The target is the bacterial RNA-binding protein KhpA: MSDLLVYMAKSLVNNPDEVNVKKTERGNTVIFELSVAPDDMGKIIGKNGKRAQAIRSIMKAKYLKTGKRVVVDIVG

The starting nanobody, numbered sequentially rather than by an antibody scheme: QVQLVESGGGMVQPGGSLRLSCAASGFTSSIKSLSWVRRAPGKGPEWVSTINLRDGRTSYAESVEGRFTISRDNAKNTLYLQMNSLKPEDTALYYCAKFSIPIDEDGFYYWGQGTQVTVSS

Backbone model:
């Protein structure tokens, strides 16, 4: 799962070697902490948030049936 | 919960300067980077700048590079955006943000109410 998020992020950024994902579960919440280089923050968000929305759509398709609250935290 | 409160906005003429502040409270030890994001009237969110709170690295959108400076005061849990050489295109509601993408909601998850910057003649 973290592999999918890592793959998507690496394809979007200028510094793929700084991409990392850490998964944390707390109760019914799953937090994916996506780390990127600071200058790649804009690339992850995309123009008018379009790339962030694409990330949401893919993660929603994967996790909707689990019933868990899923959040992707982006750390530059 | 993390709370972010922006301040320092106002009206200024083109070429002027403003310094925005962002006070962070709550679980601030979990914040590893913070950003400034802005929303111009009728437009979606635009990333402006990010600072990595662990190593101090900073980055800027091309539209503001050379004019804006992000910085922090860790002792006061305060983030700043120094805005110089302001242009009418910089008019927007400015937010301090920890970027989160909840799969069941739109937009950024942890940001304040924003502070208005208006640049006009």
């Amino acid at each position: 799962m973290s592999d999918l998020l890592v793959y998507m992020a690496k394809s979007l950024v200028n510094n793929p070697d700084e991409v990392n994902v850490k998964k944390t579960e707390r109760g019914n919440t799953v937090i994916f902490e996506l780390s990127v280089a600071p200058d790649d923050m804009g690339k992850i968000i995309g123009k008018n948030g379009k790339r962030a929305q694409a990330i949401r759509s893919i993660m929603k398709a994967k996790y909707l049936k689990t019933g868990k609250r899923v959040v992707v935290d982006i750390v530059g | 919960q993390v709370q972010l409160v922006e301040s320092g906005g106002g009206m200024v003429q083109p070429g002027g300067s403003l310094r925005l502040s962002c006070a962070a409270s709550g679980f601030t030890s979990s914040i590893k980077s913070l950003s400034w994001v802005r929303r111009a009237p009728g437009k979606g969110p635009e990333w402006v700048s990010t600072i990595n709170l662990r190593d101090g690295r900073t980055s800027y959108a091309e539209s503001v590079e050379g004019r804006f400076t992000i910085s922090r005061d860790n002792a006061k849990n305060t983030l700043y955006l120094q805005m110089n050489s302001l242009k009418p295109e910089d008019t927007a509601l400015y937010y301090c943000a920890k970027f989160s993408i909840p799969i069941d909601e739109d937009g950024f998850y942890y940001w304040g109410q924003g502070t208005q910057v208006t640049v006009s003649s």

All structures here were modelled, so every effect on binding is a prediction and not a measurement.

The first variant combined F99M, S100M and I103K in the binder's CDR3, and predicted affinity fell. Phe99 had rested against target Met41, Ile45 and Ile74, whereas Met99 kept only the Ile45 packing and the backbone hydrogen bond to Ile74. Met100 traded a hydrogen bond with target Asp73 for contact with Val71. Ile103 had packed against target Met59, Lys60 and Val70 and paired with the Val70 backbone, but Lys103 merely grazed Arg69, and the binder shifted. Lost hydrophobic packing is a plausible cause, though no single edit can be blamed.

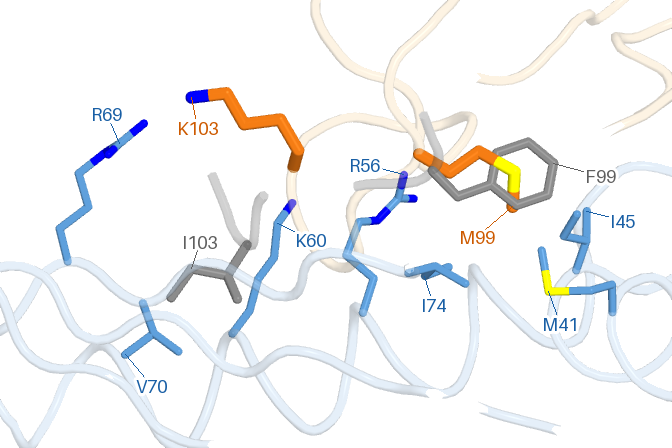
F99M and I103K near target Met41, Ile45, Lys60, Val70 and Ile74, with old side chains in gray, new ones in orange and target residues in blue. Only one of the repeated predictions is pictured each time, with dashes for its possible hydrogen bonds; some don't hold up in repeat predictions, and the text doesn't count them.

With S100H, I101M and P102W, predicted affinity was essentially unchanged, and the starting design remained the parent. His100 kept the hydrogen bond to target Asp73 and added packing against Val71. Met101 sat much where isoleucine had, losing target Ile55 but leaning on Val72. Trp102 gave up a backbone hydrogen bond to target Arg56 and spread across Thr29, Arg69, Val70 and Val71, while binder Asp104 and Glu105 formed salt bridges with Arg69. The added contacts brought no clear net benefit.

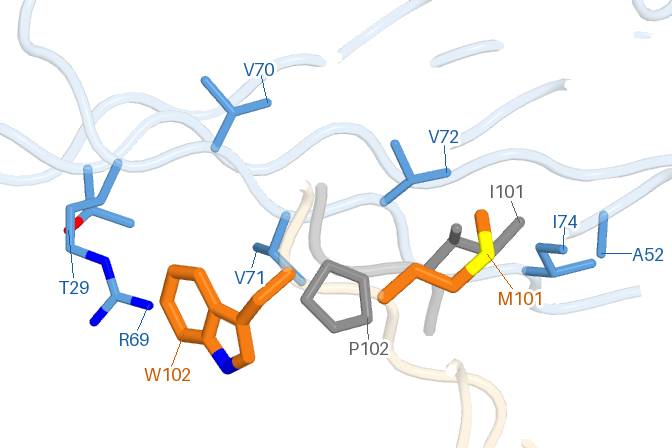
I101M and P102W beside target Thr29, Ala52, Arg69, Val71 and Val72.

S59T in CDR2, together with I103L and F108I in CDR3, was expected to reduce affinity. In the parent, Ser59 lay against target Pro38 and Asp39 and hydrogen-bonded to the Pro38 backbone, Ile103 sat between a target helix and strand, and Phe108 touched target Ile45. The variant could not be placed reliably on the target. Each edit kept the residue's general polarity, so altered shape may have been the problem.

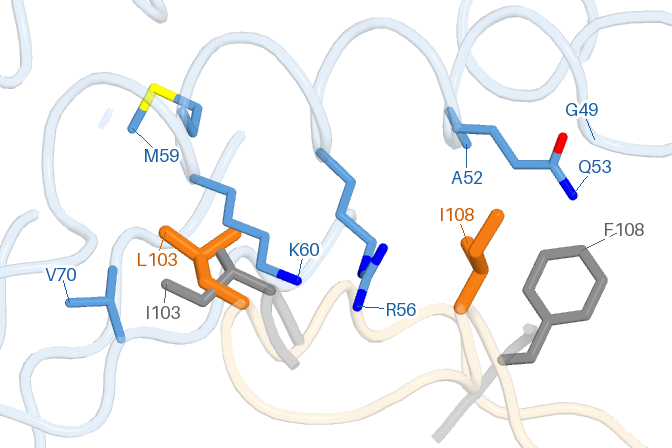
I103L and F108I with target Ala52, Gln53, Met59, Lys60 and Val70.

The single CDR1 edit S33D made the nanobody less likely to bind, by the model. Ser33 had nestled against target Val75 and Gly76, hydrogen-bonding to the Gly76 backbone. No dependable complex emerged with aspartate. Gly76 ends the target chain as modelled, and a carboxylate probably suits that spot poorly because it brings negative charge and cannot donate a hydrogen bond as serine can.

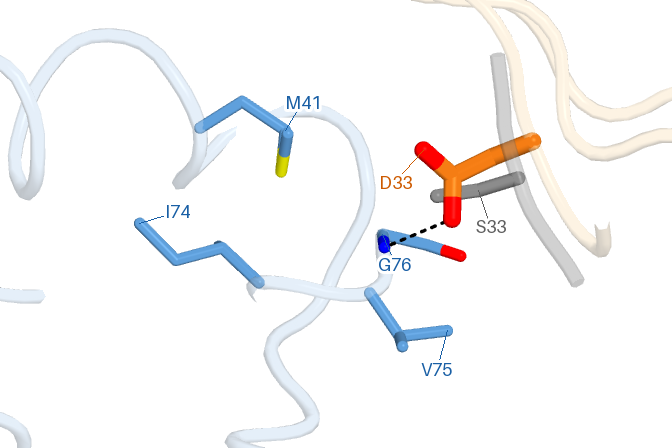
S33D next to target Met41, Ile74, Val75 and Gly76.

Combining S33M, F99W and E105M made predicted affinity fall sharply. The parent's Ser33 fitted against the end of the target chain, Phe99 occupied the hydrophobic patch at target Met41, Ile45 and Ile74, and the backbone of CDR3's Glu105 bonded to target Arg56. Larger side chains at 33 and 99 might have crowded the interface, but the variant's binding mode was too uncertain to confirm that.

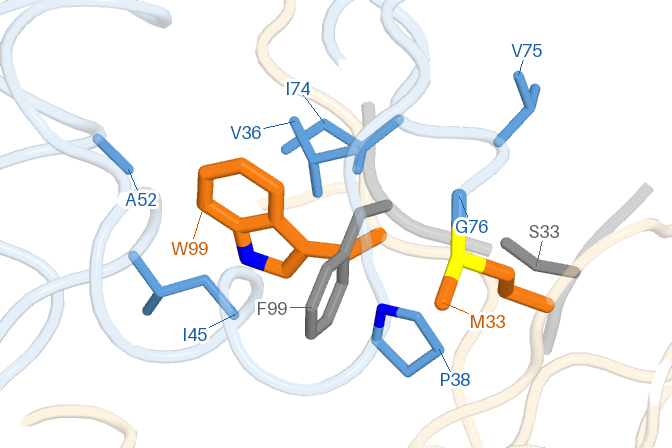
F99W and S33M among target Pro38, Ile45, Ala52, Ile74 and Gly76.

F108D left predicted affinity about where it was and was not carried forward. The binder's phenyl ring had contacted target Ile45, while the aspartate only brushed Gly49, Ala52 and Gln53. Since a small charged residue could replace an aromatic one at no evident cost, that ring probably contributed little in this parent.

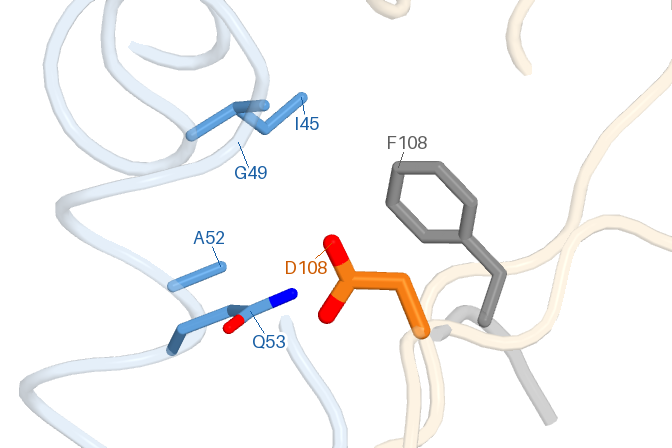
F108D near target Ile45, Gly49, Ala52 and Gln53.

S100K, on its own, was expected to reduce affinity greatly. Ser100 had hydrogen-bonded to target Asp73, so lysine might look like a route to a salt bridge, yet the model found no convincing bound arrangement. Binder Lys98 already paired with Asp73. A second positive charge may have had little to gain there, while being awkward to accommodate beside the target's nonpolar Val71.

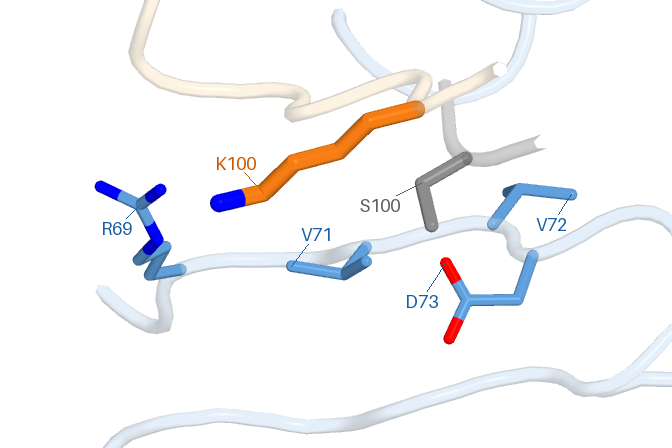
S100K alongside target Arg69, Val71, Val72 and Asp73.

After I101V, predicted affinity dropped steeply. Ile101 had reached among target Ala52, Ile55, Arg56 and Ile74, between helix and strand, while its backbone paired with Val72. Valine is only one methylene smaller, but the variant had no trustworthy placement. The likely inference is that this pocket needs a side chain long enough to fill it, which fits methionine having been tolerated in an earlier combination.

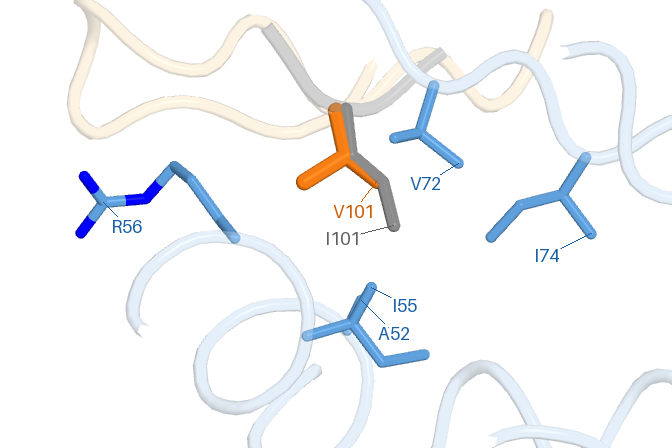
I101V surrounded by target Ala52, Ile55, Arg56, Val72 and Ile74.

A variant carrying S100L, I101M and E105W was less likely to bind, by the model. Leucine removed the hydroxyl that had bonded to target Asp73, methionine changed the side chain facing Ile55, and tryptophan added bulk where the binder's backbone met target Arg56. The new contacts could not be read with confidence, leaving the cause unresolved. Met101 had already appeared in a neutral variant, so its effect may depend on the accompanying edits.

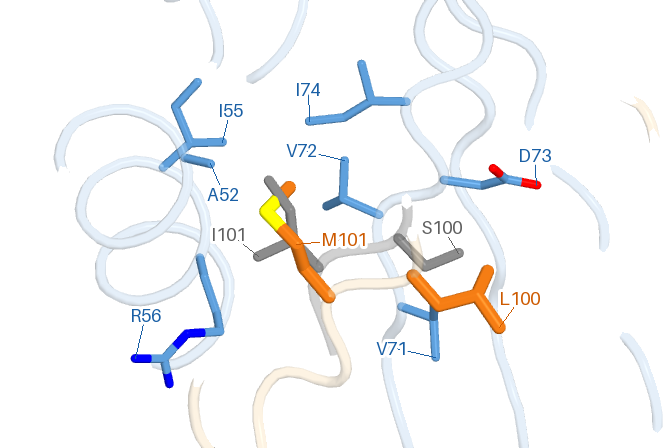
I101M and S100L with target Ile55, Arg56, Val71, Asp73 and Ile74.

K32I, R57Y and I101V together produced a large fall in predicted affinity. In the parent, Lys32 of CDR1 formed a salt bridge with target Glu33, and Arg57 of CDR2 formed one with Glu18. The edits removed both positive charges, and no reliable complex was obtained. Because I101V had been very damaging alone, this result says little about the other two edits.

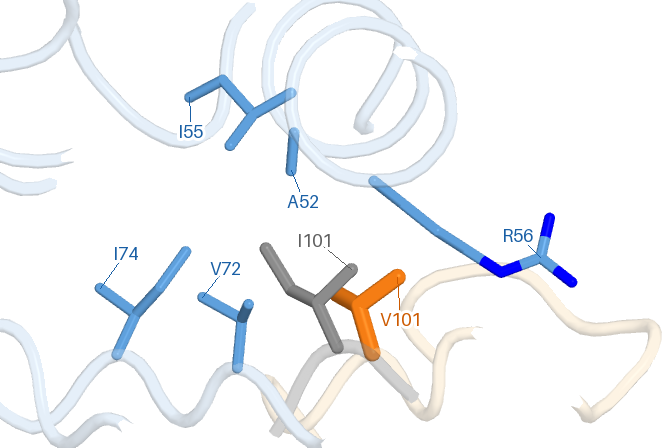
I101V in this combination, with target Ala52, Ile55, Arg56 and Ile74.

R57Y was then tested alone and made binding much less likely, by the model. Besides pairing with target Glu18, the binder's arginine had lain against Pro38. Tyrosine could in principle stack on a proline, but it cannot supply the charge. The variant's position on the target was uncertain, so the lost salt bridge is an inferred explanation.

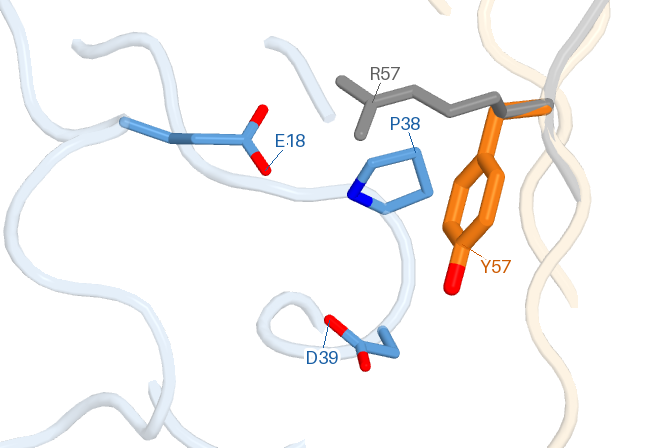
R57Y laid onto the parent's pose, near target Glu18, Pro38 and Asp39.

The CDR3 edits S100I, P102V and I103V were expected to enhance affinity, and this variant became the parent. Ile100 and Val102 both packed against target Val71, giving up the earlier hydrogen bonds to Asp73 and Arg56. Val103 preserved the contacts with target Met59, Lys60 and Val70, including the backbone pairing. Elsewhere, binder Phe99 gained contact with target Ile44, and binder Tyr109 with Ile45. All three new residues are beta-branched and favor an extended backbone, which may suit a segment running alongside a target strand. The gain belongs to the set, since none was tested separately.

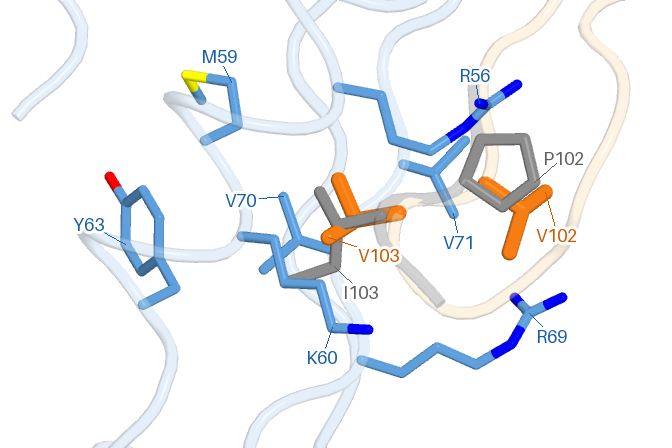
I103V and P102V beside target Arg56, Met59, Lys60, Val70 and Val71.

On this parent, S35A, V103Q and F108W lowered predicted affinity severely. Ser35 in CDR1 had only skimmed target Met41, Val103 held the site at target Met59, Lys60 and Val70, and Phe108 now lay against target Gly49, Ala52 and Gln53. The model could not settle on a binding mode. A polar glutamine in a largely nonpolar site is one suspect, and the bulk of tryptophan is another.

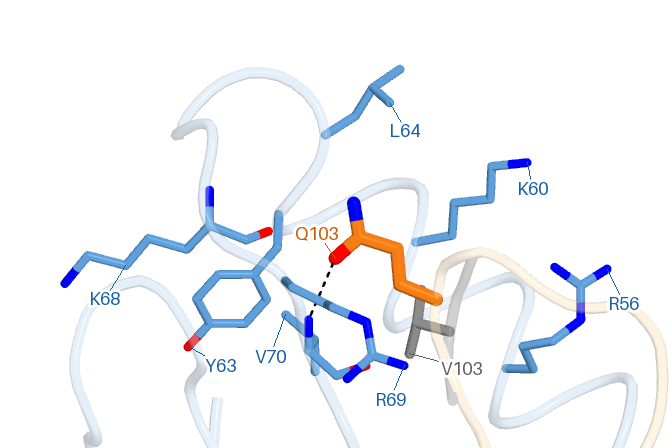
V103Q near target Arg56, Lys60, Tyr63, Leu64 and Val70.

G107D, a lone edit in CDR3, was expected to reduce affinity substantially. The glycine backbone had hydrogen-bonded to target Arg56, whereas Asp107 made no persistent target contact, despite its complementary charge. Binder Ser33 moved its hydrogen bond from target Gly76 to Ile74, and binder Ser59 and Tyr109 lost their packing against Asp39 and Ile45, respectively. New contacts, including a salt bridge from binder Lys32 to target Asp73, did not compensate. Glycine may allow a loop shape that aspartate disfavors.

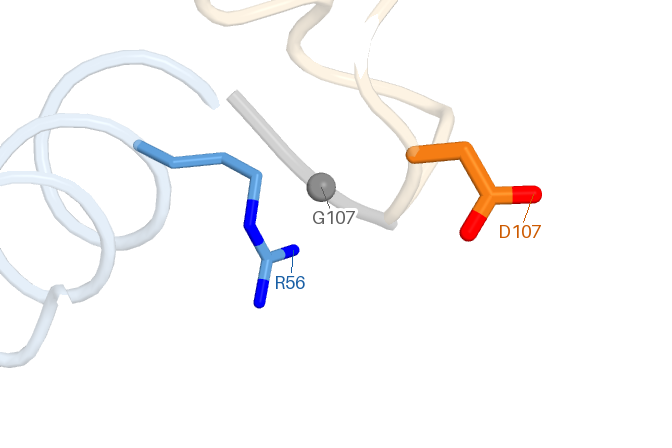
G107D and target Arg56.

With N52I and S59Y in CDR2 and I101A in CDR3, predicted affinity fell far below the parent's. Asn52 had hydrogen-bonded to target Gly76, but Ile52 contacted Met41 instead. Tyr59 lay against target Gly42 and Ile45, away from serine's partners Pro38 and Asp39, and Ala101 made no lasting contact. The binder shifted, also losing the salt bridge from its Lys32 to target Glu33. An underfilled pocket at 101 would agree with the valine result, although the CDR2 edits may share responsibility.

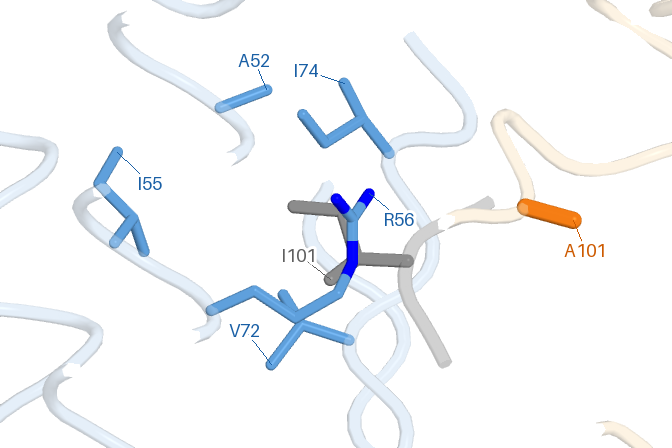
I101A with target Ala52, Ile55, Arg56, Val72 and Ile74.

Y109F in CDR3 raised predicted affinity, and the edit was kept. The ring packed against target Ile45 both before and after, and binder Ser59 gained a hydrogen bond to the backbone of target Asp39. Removing the hydroxyl may have suited the nonpolar surface, but the local contacts do not explain the improvement.

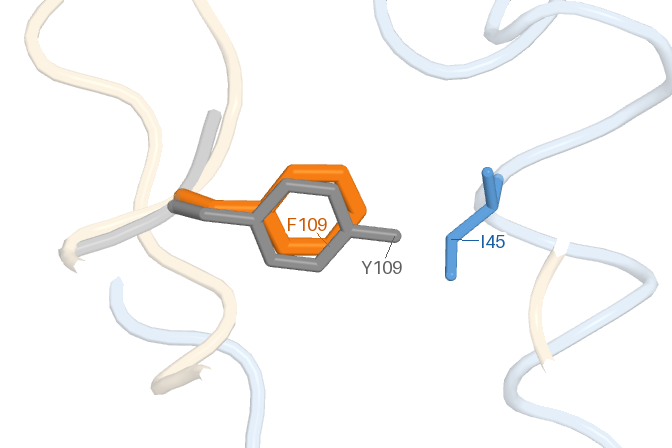
Y109F beside target Ile45.

The best design overall carried S100I, P102V, I103V and Y109F, and its predicted affinity was far above that of the start, with a confidently modelled interface: QVQLVESGGGMVQPGGSLRLSCAASGFTSSIKSLSWVRRAPGKGPEWVSTINLRDGRTSYAESVEGRFTISRDNAKNTLYLQMNSLKPEDTALYYCAKFIIVVDEDGFFYWGQGTQVTVSS

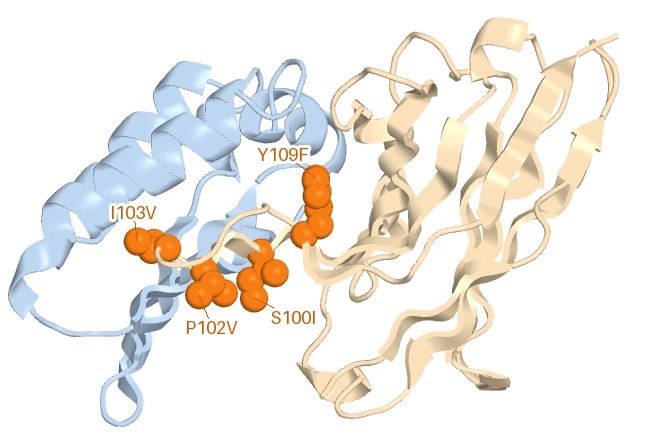
The whole final complex, with the target in pale blue, the binder in pale orange and the side chains changed by S100I, P102V, I103V and Y109F as orange spheres.

Against KhpA, the predictions favor a CDR3 that lies along the target's strand, with binder residues 99, 101 and 103 pairing backbone to backbone with Ile74, Val72 and Val70. Their hydrophobic side chains reach toward the target's helices, and the best combination was phenylalanine at 99, isoleucine at 101 and valine at 103. Between them, Ile100 and Val102 were favored as part of a beta-branched set, though only Ile100 still packed against target Val71 in the final model. Further along the loop, the predictions favor glycine at 107 and phenylalanine at 109, while 108 tolerated aspartate in the starting design.

Around that core, the best model kept binder Trp47 against target Met41, Gly42 and Ile45, and small polar residues at 33, 52 and 59 bonding to the target's backbone. Binder Lys32, Arg57, Lys98, Glu105 and Asp106 formed salt bridges with target Glu33, Glu18, Asp73, Arg69 and Arg56, respectively, though only Arg57 was tested by a single edit. The clearest predicted penalties came from shortening residue 101, replacing Arg57 with tyrosine, and placing lysine at 100 or aspartate at 33 or 107. Polar residues at 103 and replacements for Phe99 also look unfavorable, but that evidence comes only from combined edits.